The target was the omega subunit of DNA-directed RNA polymerase from Campylobacterota.

Target sequence: MQRMEEIAFKALNRVNNDRYLLANILFARIDELSKGAKPLVNMDVKKHKLTDIAMTEVAEGKIALSQIDQL

Starting nanobody, numbered sequentially along the chain: QVQLVESGGGSVQAGGSLRLSCAASGRTISKYDMAWFRQAPGKERENVAVISSSGRSTYYAESVKGRFTISRDNAKNTVYLQMNSLKPEDTAVYYCAAVRATYYLVVAPEGYDYWGQGTQVTVSS

Computed backbone of the complex, before any changes:
Amino acid sequence: MQRMEEIAFKALNRVNNDRYLLANILFARIDELSKGAKPLVNMDVKKHKLTDIAMTEVAEGKIALSQIDQL
Amino acid sequence: QVQLVESGGGSVQAGGSLRLSCAASGRTISKYDMAWFRQAPGKERENVAVISSSGRSTYYAESVKGRFTISRDNAKNTVYLQMNSLKPEDTAVYYCAAVRATYYLVVAPEGYDYWGQGTQVTVSS
Repeated sequence: MQRMEEIAFKALNRVNNDRYLLANILFARIDELSKGAKPLVNMDVKKHKLTDIAMTEVAEGKIALSQIDQL
Repeated sequence: QVQLVESGGGSVQAGGSLRLSCAASGRTISKYDMAWFRQAPGKERENVAVISSSGRSTYYAESVKGRFTISRDNAKNTVYLQMNSLKPEDTAVYYCAAVRATYYLVVAPEGYDYWGQGTQVTVSS
């Protein structure tokens, strides 16, 4: 079982340690989850913080960042 | 209310090329991110490629990088997958999928709202 510190490290590595890009992805994903979007990982919105769900989705490669559209 | 129909599948020898098309109807795809997925018998459906609604962003599975190219023509409401240097491991049913564009690209199949019925690609050695 991974701790959230390890998951956050993996998510940051997926965006080449660009904390600004990671934050923007997380904000956008958290907004979608708060509006009822289905989690893309096996985590229940009633048992887990949305930030933890979104972070895990990035860490596990369920959503991705394009290097070209970094606006 | 987006309908997706794939075409262009078939059989080809290893090293060959195929071009898949995905024709969309019901709505324009101009506000949709589009993706190709594939599923081989007994395996999970996996992402092959994603293209953003503007066409400026793409994502490729590592197994197809350098060999496959996703593209879109919003005026024709169509998405394409050019598949070069095909290998027997590329044998699968290929699906086109769509989801409303957002700030990130969705790779997981569970994040897509609209799906085609698939087209078979068979690569013989």

All the structures here were computed, so every effect on binding is a prediction rather than a measurement.

With Ala108Pro, the first step, predicted binding came out far weaker than for the starting design, our initial reference. Ala108, in the nanobody's CDR3 loop, had rested against the target's Leu40 and Lys62 and made a backbone-to-backbone hydrogen bond with Lys62. The proline variant could not be placed reliably on the target. Proline has no backbone NH to donate and restricts the shape of the chain, so it probably disrupted that pairing.

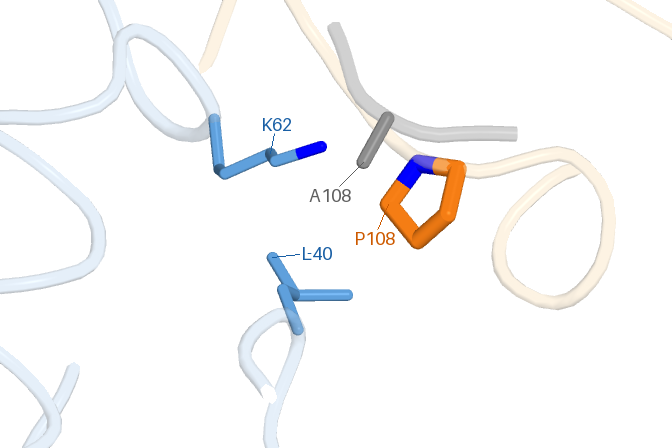
Ala108Pro beside target Leu40 and Lys62, with the old side chain in gray, the new one in orange and target residues in blue. Only one of the repeated predictions is pictured each time, with dashes for its possible hydrogen bonds; some don't hold up in repeat predictions, and the text doesn't count them.

Looking at Leu105Arg, also in CDR3, the predicted binding verdict was favorable. Leucine had formed a backbone hydrogen bond with the target's Ala64. Arginine kept that bond and also lay against Ala64, while the nanobody's Tyr59 lost its own contact there. The long stem of arginine can provide packing surface, which may have helped, though trading one Ala64 contact for another did not clearly explain the gain. This variant became the reference.

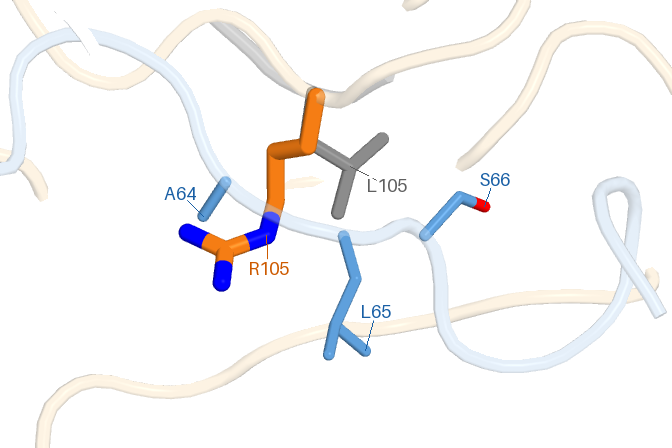
Leu105Arg with the target's Ala64, Leu65 and Ser66.

Against the target, the Arg56Trp + Ser57Gly + Tyr103Gly variant was predicted to perform better than the reference. In CDR2, Arg56 had only grazed the target's Asp69, and tryptophan found no lasting contact. Ser57 had hydrogen-bonded to the target backbone at Gln67 and Ile68, which glycine merely brushed. In CDR3, Tyr103 had hydrogen-bonded to the target's Asn24 and leaned on Asn24 and Ile25, whereas glycine kept only a faint contact with Ser66.

All the substituted positions thus gave up contacts, but their neighbors gained some. The nanobody's Thr102 and Tyr104 now reached the target's Glu32, and Arg105 hydrogen-bonded to the backbone of Leu65. The loops may have settled more comfortably, although this step alone could not show which substitution was responsible. All three were carried into the new reference.

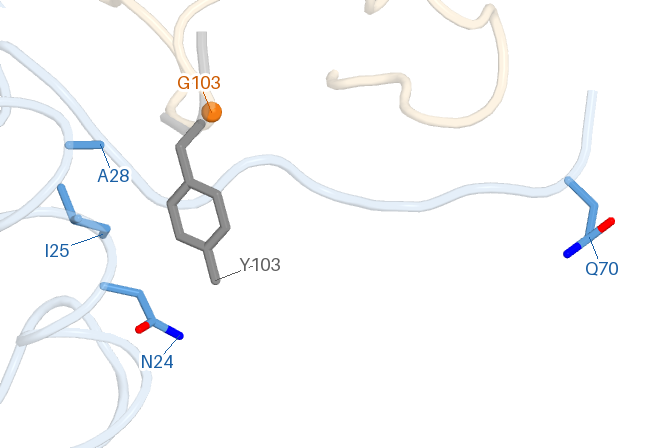
Tyr103Gly with the target's Asn24, Ile25, Ala28 and Gln70.

Incorporating Gly55Tyr + Thr58Leu + Tyr104Lys sharply reduced predicted affinity and left no dependable model of the complex. In CDR2, Gly55 had made no consistent contact and Thr58 had only skimmed the target's Gln67. Tyr104 had been central, nestling against the target's Ala28, Arg29, Glu32 and Ile63 and hydrogen-bonding to Arg29. Lysine would remove that broad ring and bring a positive charge close to an arginine. That was a plausible cause, but the accompanying substitutions could equally have been to blame. The reference stood.

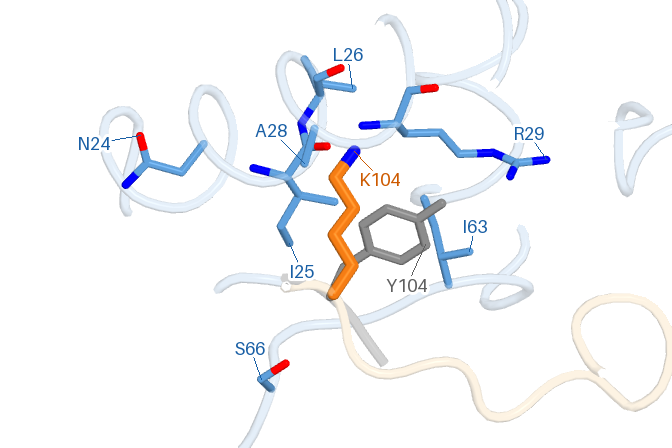
Tyr104Lys, laid onto the earlier design's pose, among target residues including Ile25, Ala28, Arg29 and Ile63.

Once Glu110Met was made, the modeled interaction with the target was severely undermined. This CDR3 glutamate had been only in glancing contact with the target's Leu40, and the methionine variant had no convincing placement. So light a contact did not account for the loss. The acidic side chain may have supported the loop's shape or complemented nearby target lysines such as Lys62. Glutamate was retained.

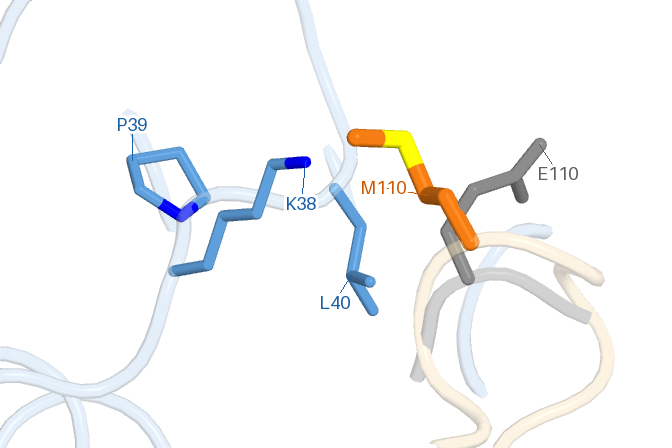
Glu110Met near the target's Lys38, Pro39 and Leu40.

In our computational screen, Gly111Lys was predicted to weaken binding greatly. Gly111, the next residue in CDR3, had likewise just brushed the target's Leu40, and with lysine the binding geometry became uncertain. Glycine fits tight spaces and allows backbone angles that other residues resist, so a long, charged replacement may have distorted the loop. It was not adopted.

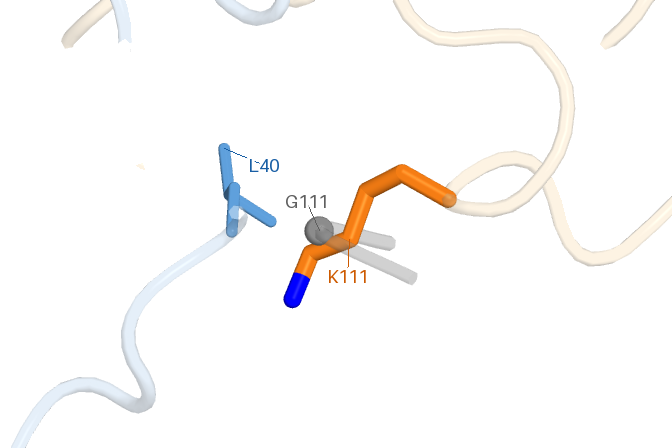
Gly111Lys next to the target's Leu40.

With Trp56Arg, which restored the original CDR2 residue, predicted binding came out about equal to the reference. Neither side chain held a persistent contact with the target. That a large aromatic and a charged residue were interchangeable suggested that this position contributed little, and that tryptophan had not driven the gain from the earlier triple substitution. The reference kept Trp56.

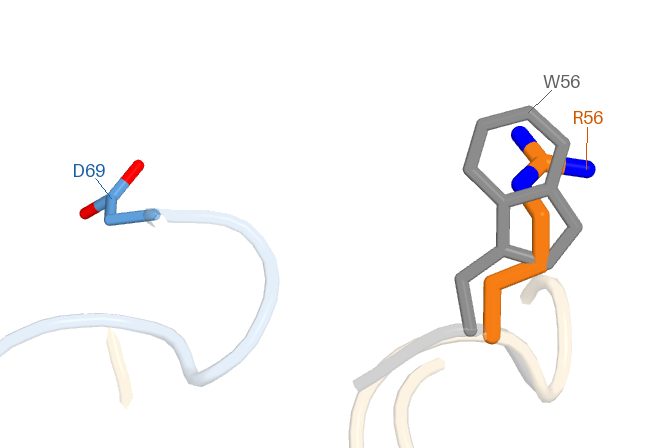
Trp56Arg with the target's Asp69.

Looking at Gly55Val, the predicted verdict was strongly unfavorable. The nanobody's Gly55 had no regular target contact to lose, yet the valine variant yielded no trustworthy complex. The contacts offered no explanation, but branched valine is a poor fit for many tight turns and may have strained CDR2. The result also showed that changing this position alone could be very costly, so the earlier loss with Gly55Tyr + Thr58Leu + Tyr104Lys could not simply be pinned on the lysine. Glycine stayed.

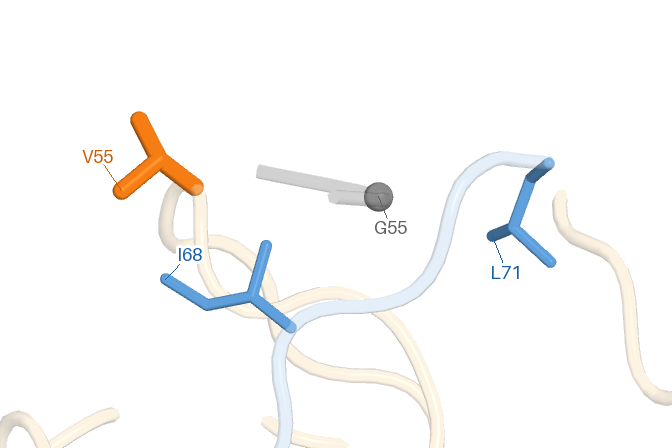
Gly55Val, laid onto the earlier design's pose, with the target's Ile68 and Leu71.

Against the target, the Gly57Ser variant was predicted to perform on par with the reference. Glycine had lightly touched the target's Gln67 and Ile68, and the restored serine hydrogen-bonded to the backbone of Gln67. An exposed hydrogen bond often gains little, because it replaces bonds to water. Since the separate reversals at 56 and 57 were both neutral, Tyr103Gly emerged as the likeliest source of the triple substitution's benefit, though it was never tested alone. Gly57 remained in the reference.

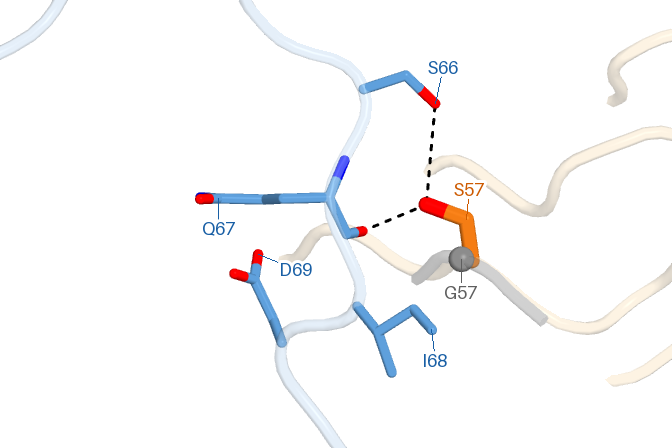
Gly57Ser beside the target stretch from Ser66 to Asp69.

Incorporating Arg105Leu did not appreciably alter predicted affinity. Leucine preserved the backbone hydrogen bond with the target's Ala64, but gave up arginine's packing there and its bond to the Leu65 backbone, resting on Ser66 instead. Meanwhile, the nanobody's Tyr59 regained contact with Ala64, and Ala108 with Leu40. These exchanges may have canceled out. Arginine's earlier advantage therefore seemed to depend on the surrounding sequence, while the backbone bond was common to both residues. Arg105 was kept.

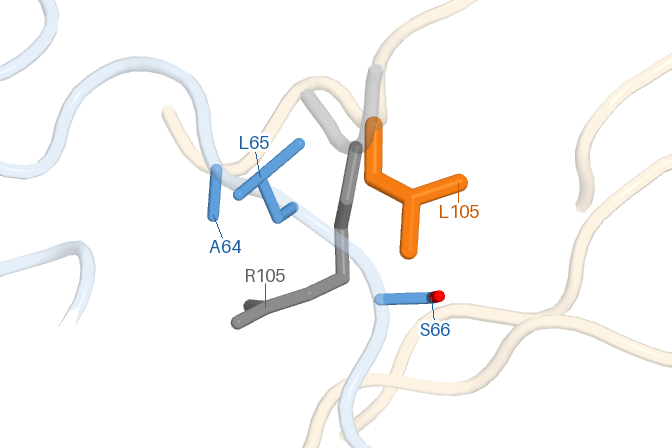
Arg105Leu with the target's Ala64, Leu65 and Ser66.

Once Tyr59Asp + Val107Met + Glu110Met were made, the predicted interaction was badly undermined, and no clear binding mode remained. In the reference, Tyr59 in CDR2 had only grazed the target's Gln67, and Glu110 had grazed Leu40. Val107 in CDR3 had done more, pairing its backbone with Lys62 and fitting against Lys62 and Ile63. A longer, more flexible methionine might have suited that spot poorly. However, Glu110Met had already caused a large loss by itself, so the other substitutions could not be judged. None was carried forward.

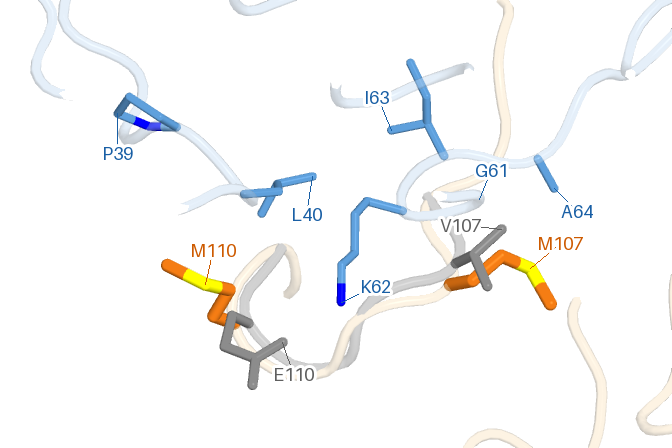
Val107Met and Glu110Met with the target's Pro39, Leu40 and Gly61 through Ala64.

In our computational screen, Tyr104Trp was predicted to weaken binding dramatically. Tyrosine had bridged the target's helix, at Ala28, Arg29 and Glu32, and its loop, at Ile63, while hydrogen-bonding to Arg29. The tryptophan variant could not be docked with any certainty. Tryptophan is also aromatic, but it is bulkier and lacks the hydroxyl, so this site appeared to depend on tyrosine's particular shape and polar group. Tyr104 stayed.

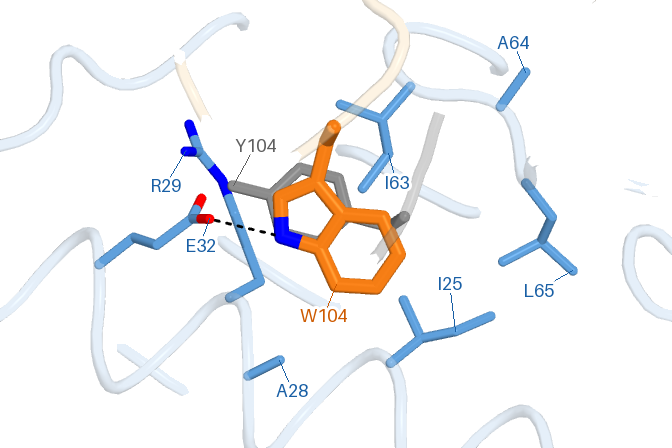
Tyr104Trp among target residues including Ala28, Arg29, Glu32 and Ile63.

With Val106Glu, predicted binding came out far weaker than for the reference. Val106 had made only marginal contact with the target's Lys62 and Ile63, but it sat between CDR3 residues whose backbones bonded to the target. Glutamate left the complex poorly defined, despite the opposite charge on Lys62. Valine favors an extended backbone and nonpolar surroundings, so it may have been bracing this stretch of the loop. The substitution was dropped.

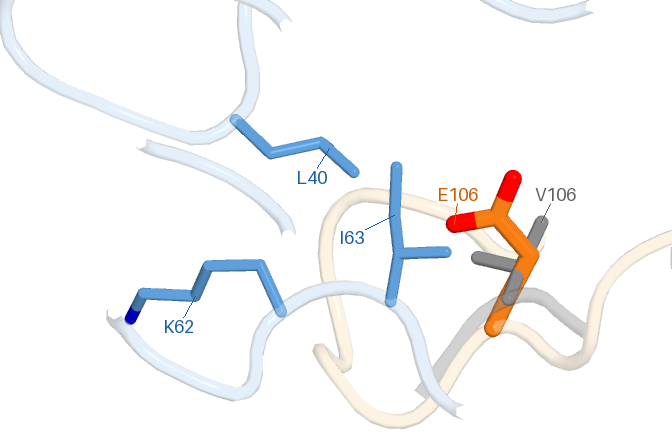
Val106Glu near the target's Leu40, Lys62 and Ile63.

Looking at Gly57Leu, the predicted binding verdict was unfavorable. Where glycine had only skimmed the target's Gln67 and Ile68, leucine pressed against Ser66 and Ile68, and the nanobody's Tyr59 picked up contact with Ala64. At the same time, Arg105 lost its packing on Ala64 and its hydrogen bond to the Leu65 backbone. As the smaller serine had been tolerated here, leucine's bulk may have nudged the nanobody into a poorer fit. The reference was unchanged.

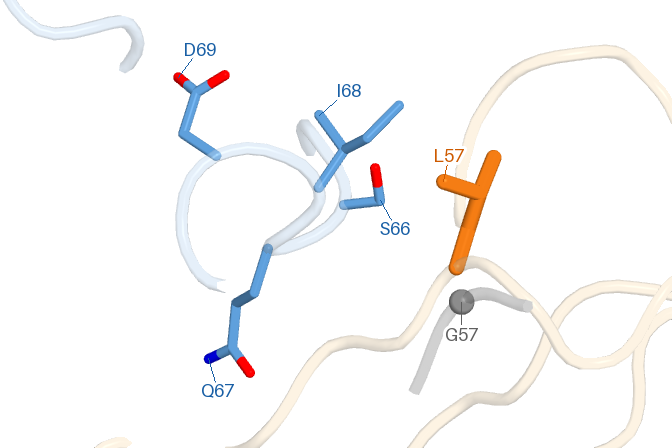
Gly57Leu beside the target's Ser66, Gln67, Ile68 and Asp69.

Against the target, the Gly55Phe variant was predicted to perform far worse than the reference. Once again, replacing a glycine that had no stable target contact left the nanobody without a credible position. Valine, phenylalanine and, in combination, tyrosine had all accompanied large losses here. This pointed to a need for glycine's flexibility or small size in CDR2, although all the replacements tried were fairly bulky. Gly55 was retained.

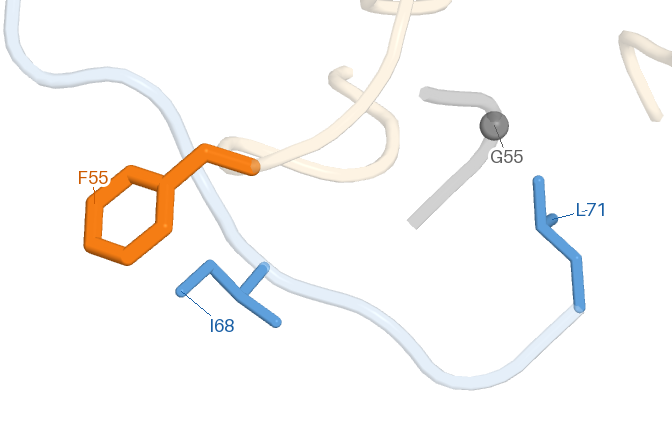
Gly55Phe, laid onto the earlier design's pose, with the target's Ile68 and Leu71.

Incorporating Gly103Pro boosted predicted affinity. Glycine had scarcely reached the target's Ser66, whereas proline sat against Ala28 on the helix. The nanobody's Thr102 lost its contact with Glu32. Proline's compact ring may have supplied nonpolar contact without tyrosine's bulk, while stiffening CDR3 just ahead of Tyr104. Unlike position 108, this position had no backbone hydrogen bond with the target to protect. The variant became the reference.

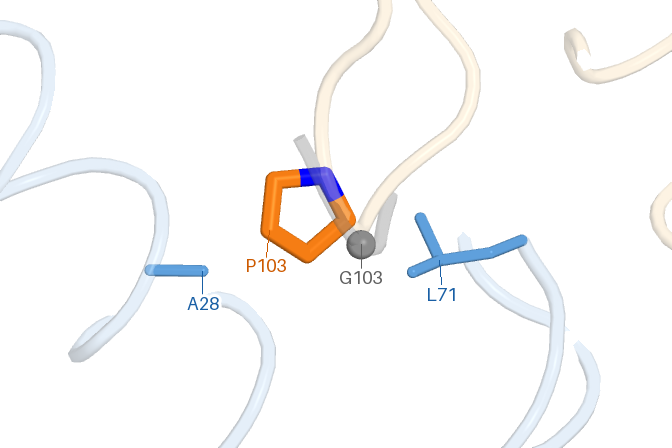
Gly103Pro with the target's Ala28 and Leu71.

That design was the best overall, carrying Arg56Trp + Ser57Gly + Tyr103Pro + Leu105Arg relative to the start. It was predicted to bind far better than the starting nanobody, and its interface was modeled with confidence.

Final sequence: QVQLVESGGGSVQAGGSLRLSCAASGRTISKYDMAWFRQAPGKERENVAVISSSGWGTYYAESVKGRFTISRDNAKNTVYLQMNSLKPEDTAVYYCAAVRATPYRVVAPEGYDYWGQGTQVTVSS

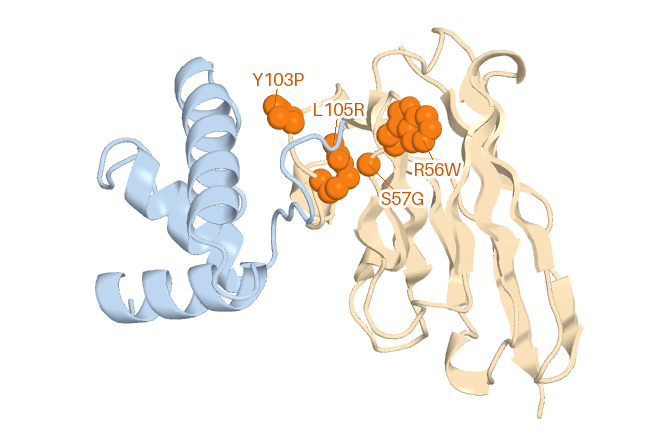
The whole final complex, with the target in pale blue, the nanobody in pale orange and side chains that differ from the start as orange spheres.

Taken together, the predictions favored a binder whose CDR3 ran along the target's Lys62 to Ala64 loop and reached across to the neighboring helix. Nanobody positions 105, 107 and 108 supplied the backbone hydrogen bonds, with valine at 107 against Lys62 and Ile63 and a small alanine at 108 against Leu40 and Lys62. Position 104 was best served by tyrosine, packed on Ala28, Arg29 and Ile63 and hydrogen-bonded to Arg29, and position 103 by a compact proline against Ala28. From CDR2, Tyr59 added contact with Ala64. There was more freedom at 105, which took arginine or leucine, at 56, which took tryptophan or arginine, and at 57, where the side chain stayed small.

The predictions argued against proline at 108, tryptophan at 104 and leucine at 57. They also favored keeping the nanobody's Gly55, Val106, Glu110 and Gly111. These residues made little or no contact with the target, yet every replacement tried brought a large predicted loss, probably because they helped hold the binding loops in shape.